# Reading an interface: a minibinder against RsbW

A largely helical protein surface that mixes oily side chains with charged ones poses an awkward problem: a binder has to cover the nonpolar parts without stranding the polar groups between them. The serine-protein kinase RsbW from Pseudomonadota offers such a surface, and we approach it with a 92-residue minibinder. All structures and effects of mutations here come from computational prediction, not measurement.

Target sequence: MECAEPLVTVSFCSRASRLRLLRSVMRDAAELAKLDESQTDAMVLAVNEACMNVIQHAYGMAPDGRVDVSVIQERGALVIQVRDYADKVDVDQIRSRELDDIRPGGLGVYLMNTLMDECEFIEPPADGGNLLQMKIFTREQGEDNDISG

Starting binder: MSLIEFVKENKSLSDEELVKKLLKNPGILKSKKGLPKEAGETLDEALDVITENPKEVDKYLAGEGNDQAVKIAVGEILRIVMFLKYLIKKKQ

In silico complex, binder last:
């Protein structure tokens, strides 16, 4: 089974000062993925909110937490994964619930749910932490020009 | 004038410039007309910080601000501005 390689992965410390750079990278990644301008704006803002949620709530504004953001293009969706290394959320209490039930954030949670087509915590890699996955559904393109250049 | 109307009339400004204008005229931040509840609650909290710390706000506007509560409040206003610009653009 072939694994989809990310368009980009960004790692940074849990400092809000890094979010301007992150937004710039995410905008370029969205353009590379051919999102329209509205989808690009939505993705950039939602990723900003997810990362602020990690900084504020997972790390409690401590500046030395690690945050990883990956952008993965799938057939029919652009997938964004935000990883932290804080204490795990109890996954057994989280079924198909609102993001607010897992990590209450008020405005940030509202924005992520409003801007993205899917938001859910999923099982992280074995090193622990939490993994938030967000998706923007895209219209599938034909595969007639899937020729390597 | 509501916050939404203010953002619409100033949409050509950068997000930072728009926020600076709001800090200079914070009465606009009192209007919750057309805002979702979560944004209104965040705006109220940010407004309280801004009005309770006028010297630190002046320092922020001068590029010298270091107060953490003011920095957080400015960030919250920025997020709301970004979201309102998105909504305005989406309706067009």
């Amino acid at each position: 089974m072939e694994c989809a390689e990310p368009l980009v992965t960004v790692s940074f410390c849990s400092r809000a000062s890094r979010l301007r750079l992150l937004r710039s990278v995410m905008r370029d990644a969205a353009e590379l993925a051919k999102l329209d301008e509205s989808q690009t704006d939505a993705m950039v803002l939602a990723v900003n909110e997810a990362c602020m949620n990690v900084i504020q709530h997972a790390y409690g504004m401590a500046p030395d937490g690690r945050v990883d953001v990956s952008v993965i293009q799938e057939r029919g969706a652009l997938v964004i994964q935000v990883r932290d290394y804080a204490d795990k959320v109890d996954v057994d209490q989280i079924r198909s619930r609102e993001l607010d039930d897992i990590r209450p954030g008020g405005l940030g949670v509202y924005l992520m749910n409003t801007l993205m087509d899917e938001c859910e915590f999923i099982e992280p890699p074995a090193d622990g932490g939490n993994l938030l996955q967000m998706k923007i559904f895209t219209r599938e393109q034909g595969e007639d020009n899937d020729i390597s250049g | 004038m509501s916050l939404i109307e203010f953002v619409k009339e100033n949409k050509s400004l950068s997000d930072e410039e728009l926020v600076k204008k709001l800090l200079k005229n914070p009465g606009i931040l009192k209007s919750k007309k057309g805002l979702p509840k979560e944004a209104g609650e965040t705006l109220d909290e940010a407004l309280d910080v801004i009005t309770e710390n006028p010297k630190e706000v002046d320092k922020y506007l001068a590029g010298e601000g270091n107060d953490q509560a003011v920095k957080i409040a400015v960030g919250e206003i920025l997020r709301i501005v970004m979201f309102l610009k998105y909504l305005i653009k989406k309706k067009q």

Initially, the binder's helix 6 supplies most contacts, including F83 against target L45, Y110, L111 and T114, and K89 paired with target E37 and D41. Each step mutates the baseline, meaning the best design so far.

## Step 1: E38A, T42K, M82Y

Together, E38A, T42K and M82Y leave the binder much weaker in prediction. The original residues rest against target Y110, L107 and L45, respectively. The variant has no reliable placement, so its contacts can't be read. A charge beside one leucine or a bulky ring beside the other could be responsible.

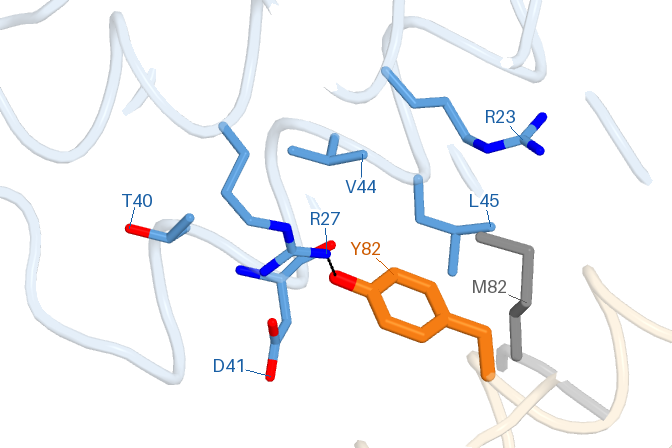
M82Y near target L45 and R23, with the old side chain gray, the new one orange and target residues blue. Only one of the repeated predictions is pictured each time, with dashes for its possible hydrogen bonds; the description keeps to bonds found in a majority of the models.

## Step 2: E38Q, R79K, M82L

The predicted outcome for E38Q, R79K and M82L, compared with the baseline, is a loss. The swaps look conservative, but R79 both forms a salt bridge with target E49 and lies against target L107. Lysine keeps the charge without arginine's broad, flat tip. Again the complex is too uncertain to single out a cause.

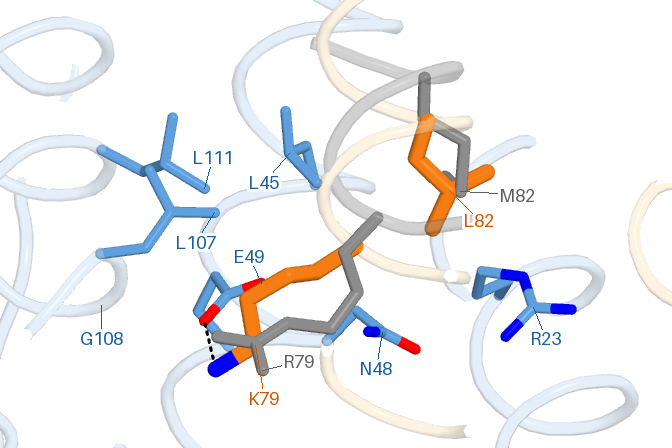
R79K and M82L beside target L45, E49 and L107.

## Step 3: K21L, G75N, E76Q

What K21L, G75N and E76Q produce is tighter predicted binding. The contacts don't explain it: none of the new residues touches the target consistently, E76 only grazed target Q56 and L107, and binder I80 loses its contact with L107. Replacing a flexible glycine may steady helix 6. All three mutations join the baseline.

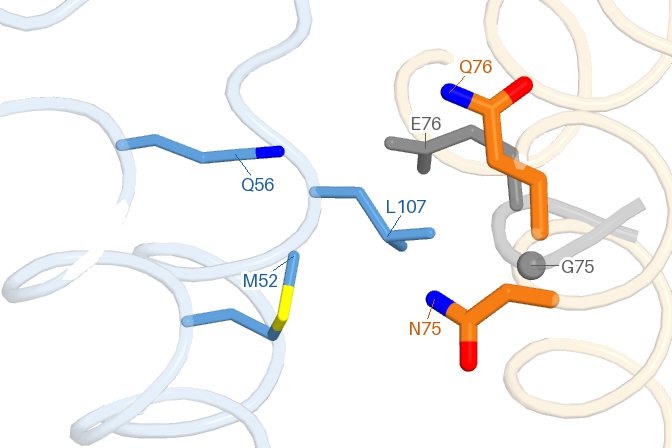
E76Q and G75N with target M52, Q56 and L107.

## Step 4: L78V, F83L

Versus the baseline, the L78V and F83L variant is predicted to be a far weaker binder. F83 spans target L45, Y110, L111 and L115, while leucine reaches only L111. Valine also loses L78's faint touch on target R23. The lost ring is the likelier cause, since leucine covers less of this hydrophobic patch.

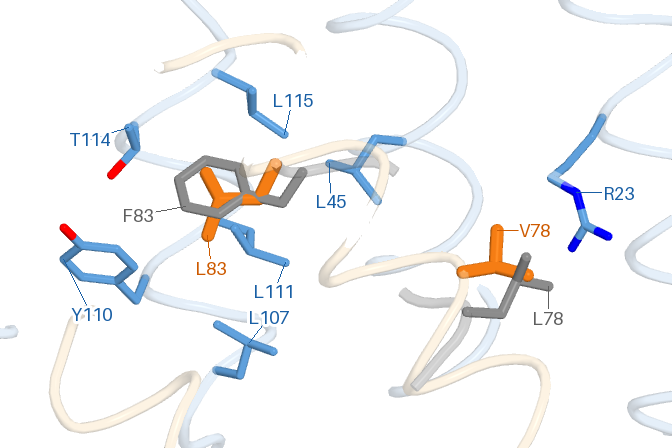
F83L and L78V with target R23, L45, Y110, L111 and L115.

## Step 5: P36M, T42I, Y86Q

Carrying P36M, T42I and Y86Q, the binder is expected to be much weaker than the baseline. Loop residue P36 had leaned on target Y110, T42 on target L107, and Y86 on target A42 and L115. No dependable arrangement emerges afterward. Losing proline's rigidity or tyrosine's ring could each contribute.

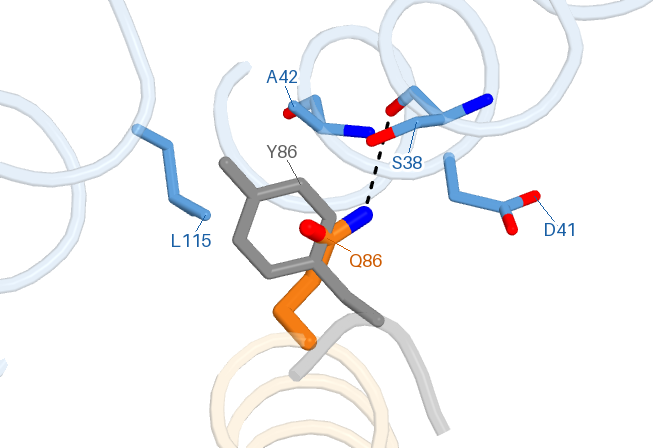
Y86Q near target A42 and L115.

## Step 6: E38A, E41Q, Y86N

E38A, E41Q and Y86N leave the binder far weaker in the model. E38 had nestled against target G106, L107 and Y110, while E41 skimmed target G105. Alanine offers less surface, and asparagine is a small, polar substitute for tyrosine. With the variant's position unresolved, these remain guesses.

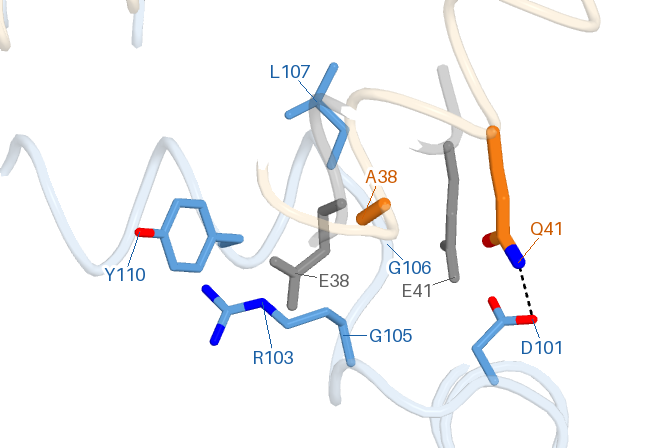
E38A and E41Q beside target G105, G106, L107 and Y110.

## Step 7: K37L, A39F, Y86I

The computed outcome for K37L, A39F and Y86I is a loss against the baseline. Position 37 stays off the interface. F39 settles onto target L107 and L111, where alanine just brushed L107. I86 keeps target L115 but exchanges A42 for D41 and L45. Extra hydrophobic contact does not guarantee a better design.

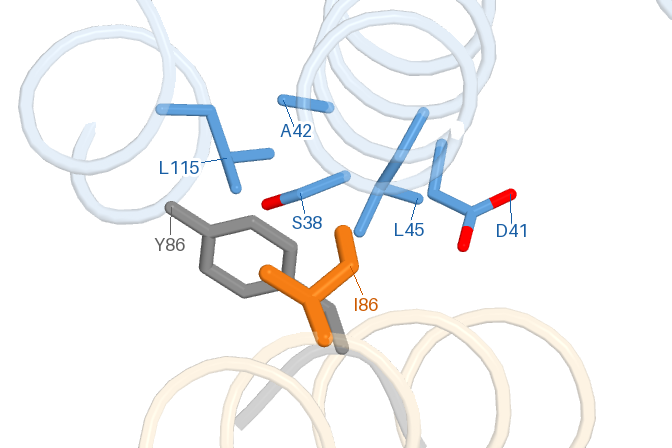
Y86I among target D41, A42, L45 and L115.

## Step 8: T42V, K71M, K85R

What T42V, K71M and K85R produce is much tighter predicted binding. The binder shifts on the target. M71 lies against target A16 and S17, where lysine had no stable contact, and the unchanged Q68 now hydrogen-bonds to the backbone of target S14, A16 and M61. Meanwhile, binder P36 and E38 leave target Y110, V42 loosens its contact with L107, and position 85 remains unengaged.

Methionine's uncharged chain may let this end of helix 6 settle, though no variant tests it alone. All three mutations carry forward.

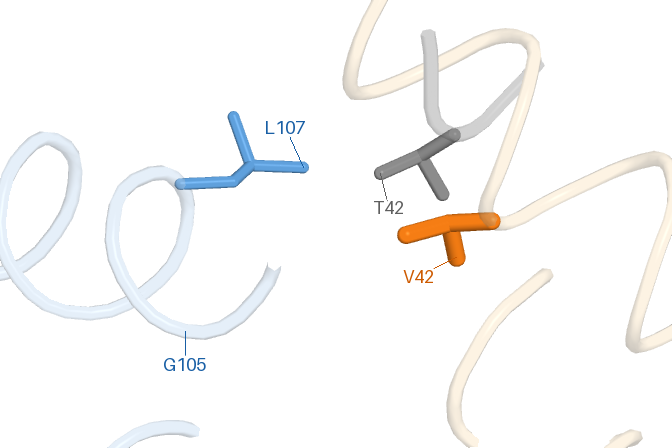
T42V beside target G105 and L107.

## Step 9: Q76W, L78E

Against this new baseline, the Q76W and L78E variant is predicted to bind far more weakly. Q76 had come to lie on target M52 and hydrogen-bond to Q56; tryptophan only skims them. E78 keeps leucine's contact with target R23 and adds a salt bridge, but binder N75 loses its hydrogen bond to that arginine. The new charge may compete with an existing partner.

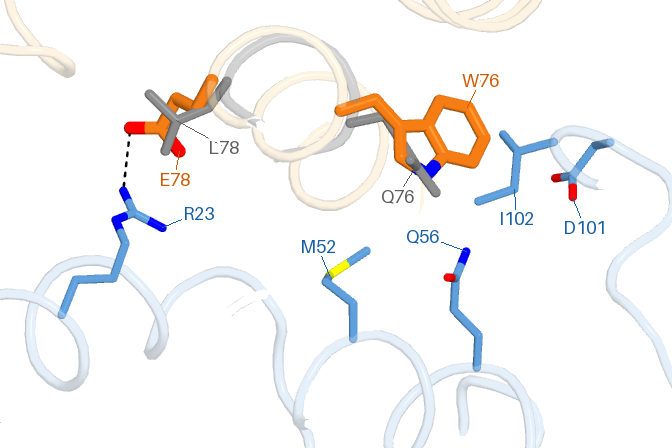
Q76W and L78E with target R23, M52 and Q56.

## Step 10: A39G, Y86T

With A39G and Y86T, the binder is expected to be weaker than the baseline. Glycine gives up a marginal contact with target L107, and threonine reaches neither A42 nor L115. Binder F83 also loses target T114 and L115, suggesting that a large residue at 86 helps seat its neighbor.

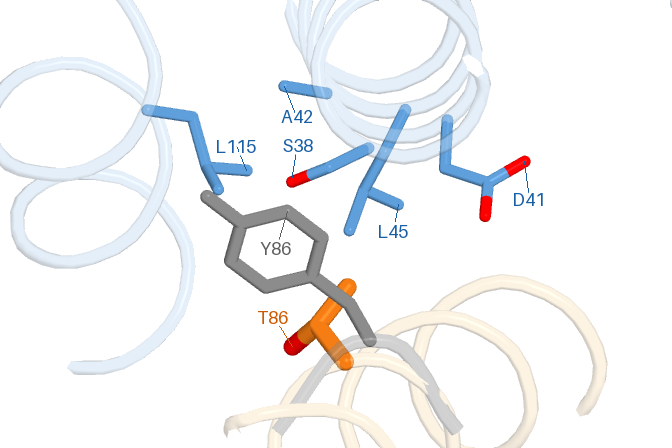
Y86T near target A42 and L115.

## Step 11: E38F, M71I, L78F

E38F, M71I and L78F leave a much weaker predicted binder. Locally, little looks amiss: F38 makes fuller contact with target L107, I71 keeps target A16 and S17, and F78 keeps target R23. However, binder Q68 loses all three backbone hydrogen bonds. The altered shapes may nudge it out of alignment.

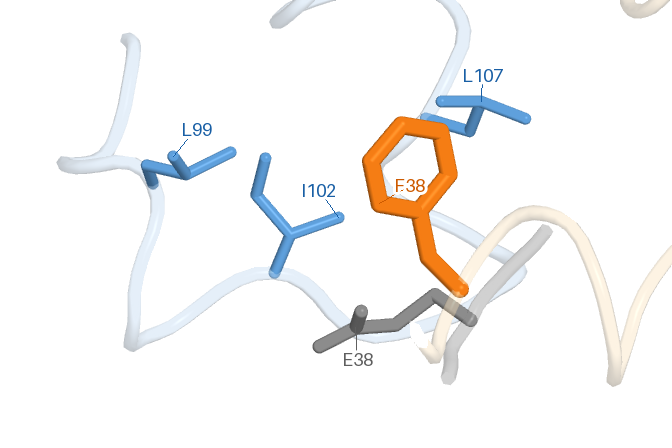
E38F near target L99, I102 and L107, with the old binder laid onto the new pose.

## Step 12: L47I, I72M

For L47I and I72M, the predicted outcome relative to the baseline is a gain. Position 47 has no lasting target contact either way. M72 keeps isoleucine's partners, target I55, Q56 and M61, and adds A16 and M52, while binder R79 also gains M52. Methionine's longer, flexible chain plausibly fills this mostly nonpolar space better. Both mutations are kept.

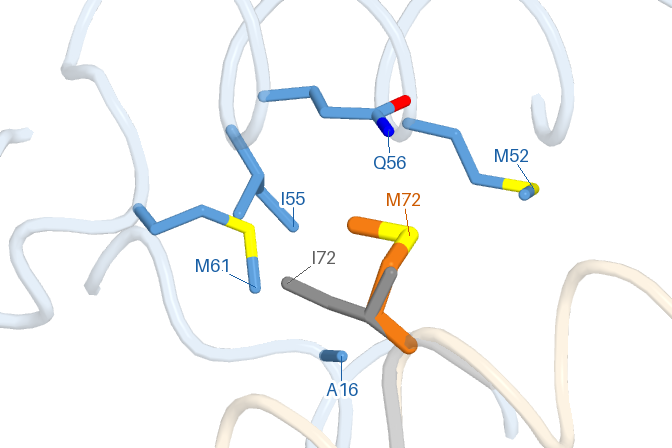
I72M among target A16, M52, I55, Q56 and M61.

## Step 13: Q68F, Q76L, R79L

What Q68F, Q76L and R79L produce is far weaker modelled binding. F68 rests on target I55 and M61, and L79 on target L45, E49 and L111. Gone are Q68's backbone hydrogen bonds, Q76's bond to target Q56 and R79's salt bridge with E49. Nonpolar contact seems a poor replacement for this set of polar links.

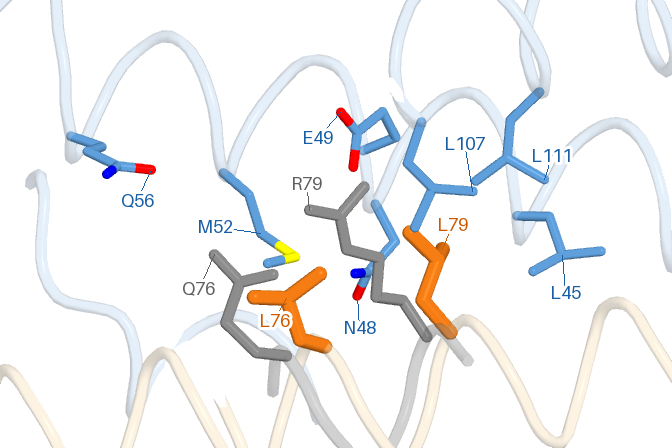
R79L and Q76L with target L45, E49, M52 and Q56.

## Step 14: E41Y, Q76N, Y86W

Versus the baseline, the E41Y, Q76N and Y86W variant is predicted to bind about equally well. Y41 trades a glancing contact with target R103 for packing on I102. N76 keeps target M52 but loses the Q56 hydrogen bond. W86 retains target A42 and L115, adds D41 and T114, and hydrogen-bonds to the S38 backbone. Gains and losses may cancel, and the baseline stays.

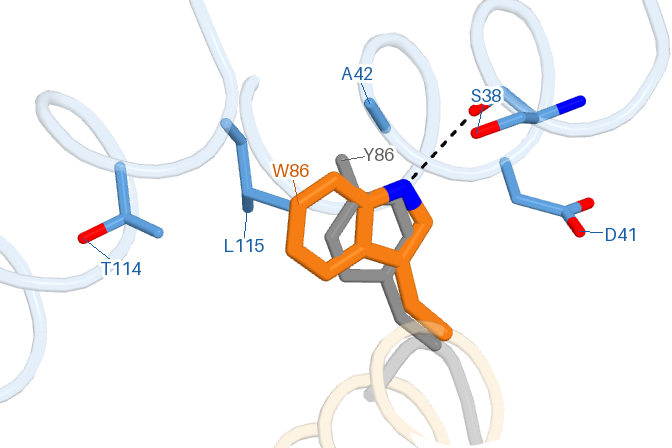
Y86W among target S38, D41, A42, T114 and L115.

## Step 15: N66D, N75Y, Y86F

Carrying N66D, N75Y and Y86F, the binder is expected to be far weaker than the baseline. D66 loses a light touch on target S17, while F86 preserves tyrosine's contacts. N75 had hydrogen-bonded to target R23 and the A16 backbone and touched L19 and M52. Tyrosine keeps only M52 and bonds to E49 instead. Binder Q68 again loses its backbone bonds, perhaps because the larger ring displaces the helix.

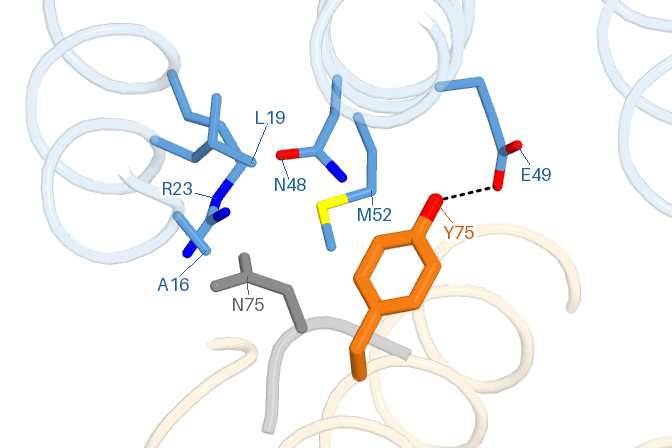
N75Y among target A16, L19, R23, E49 and M52.

## What RsbW wants from a binder

The best design comes from step 12 and is predicted to bind far better than the start, with a confidently modelled interface. It carries K21L, T42V, L47I, K71M, I72M, G75N, E76Q and K85R.

Final binder: MSLIEFVKENKSLSDEELVKLLLKNPGILKSKKGLPKEAGEVLDEAIDVITENPKEVDKYLAGEGNDQAVMMAVNQILRIVMFLRYLIKKKQ

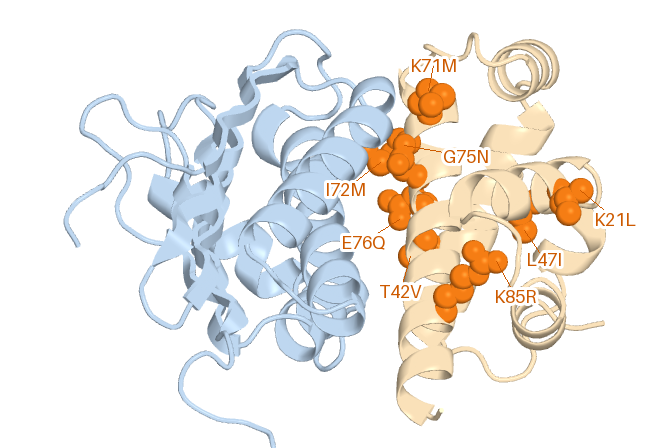
The final complex, with the target pale blue, the binder pale orange and side chains that differ from the start as orange spheres.

Mutations always came in groups, so preferences at single positions are inferences. The predictions favor an interface carried by helix 6, with flexible methionines at 71 and 72 covering target A16, S17, M52, I55 and M61. Around them, they favor amides: Q68 for the target backbone, N75 for target A16 and R23, and, less strictly, Q76 for target Q56.

Farther along, L78 and M82 give nonpolar cover to target R23, and F83 spreads its ring across the patch from target L45 to L115. Position 86 appears to suit a large aromatic, with tyrosine or tryptophan the best supported. Complementary charges complete the interface: binder R79 with target E49, K89 with target E37 and D41, and E16, from helix 2, with target R23.

The predictions discourage shrinking 83 or 86, putting bulky rings at 75 or 76, and stripping out the polar links. They also discourage new contacts that come at the cost of Q68's hydrogen bonds to the target backbone.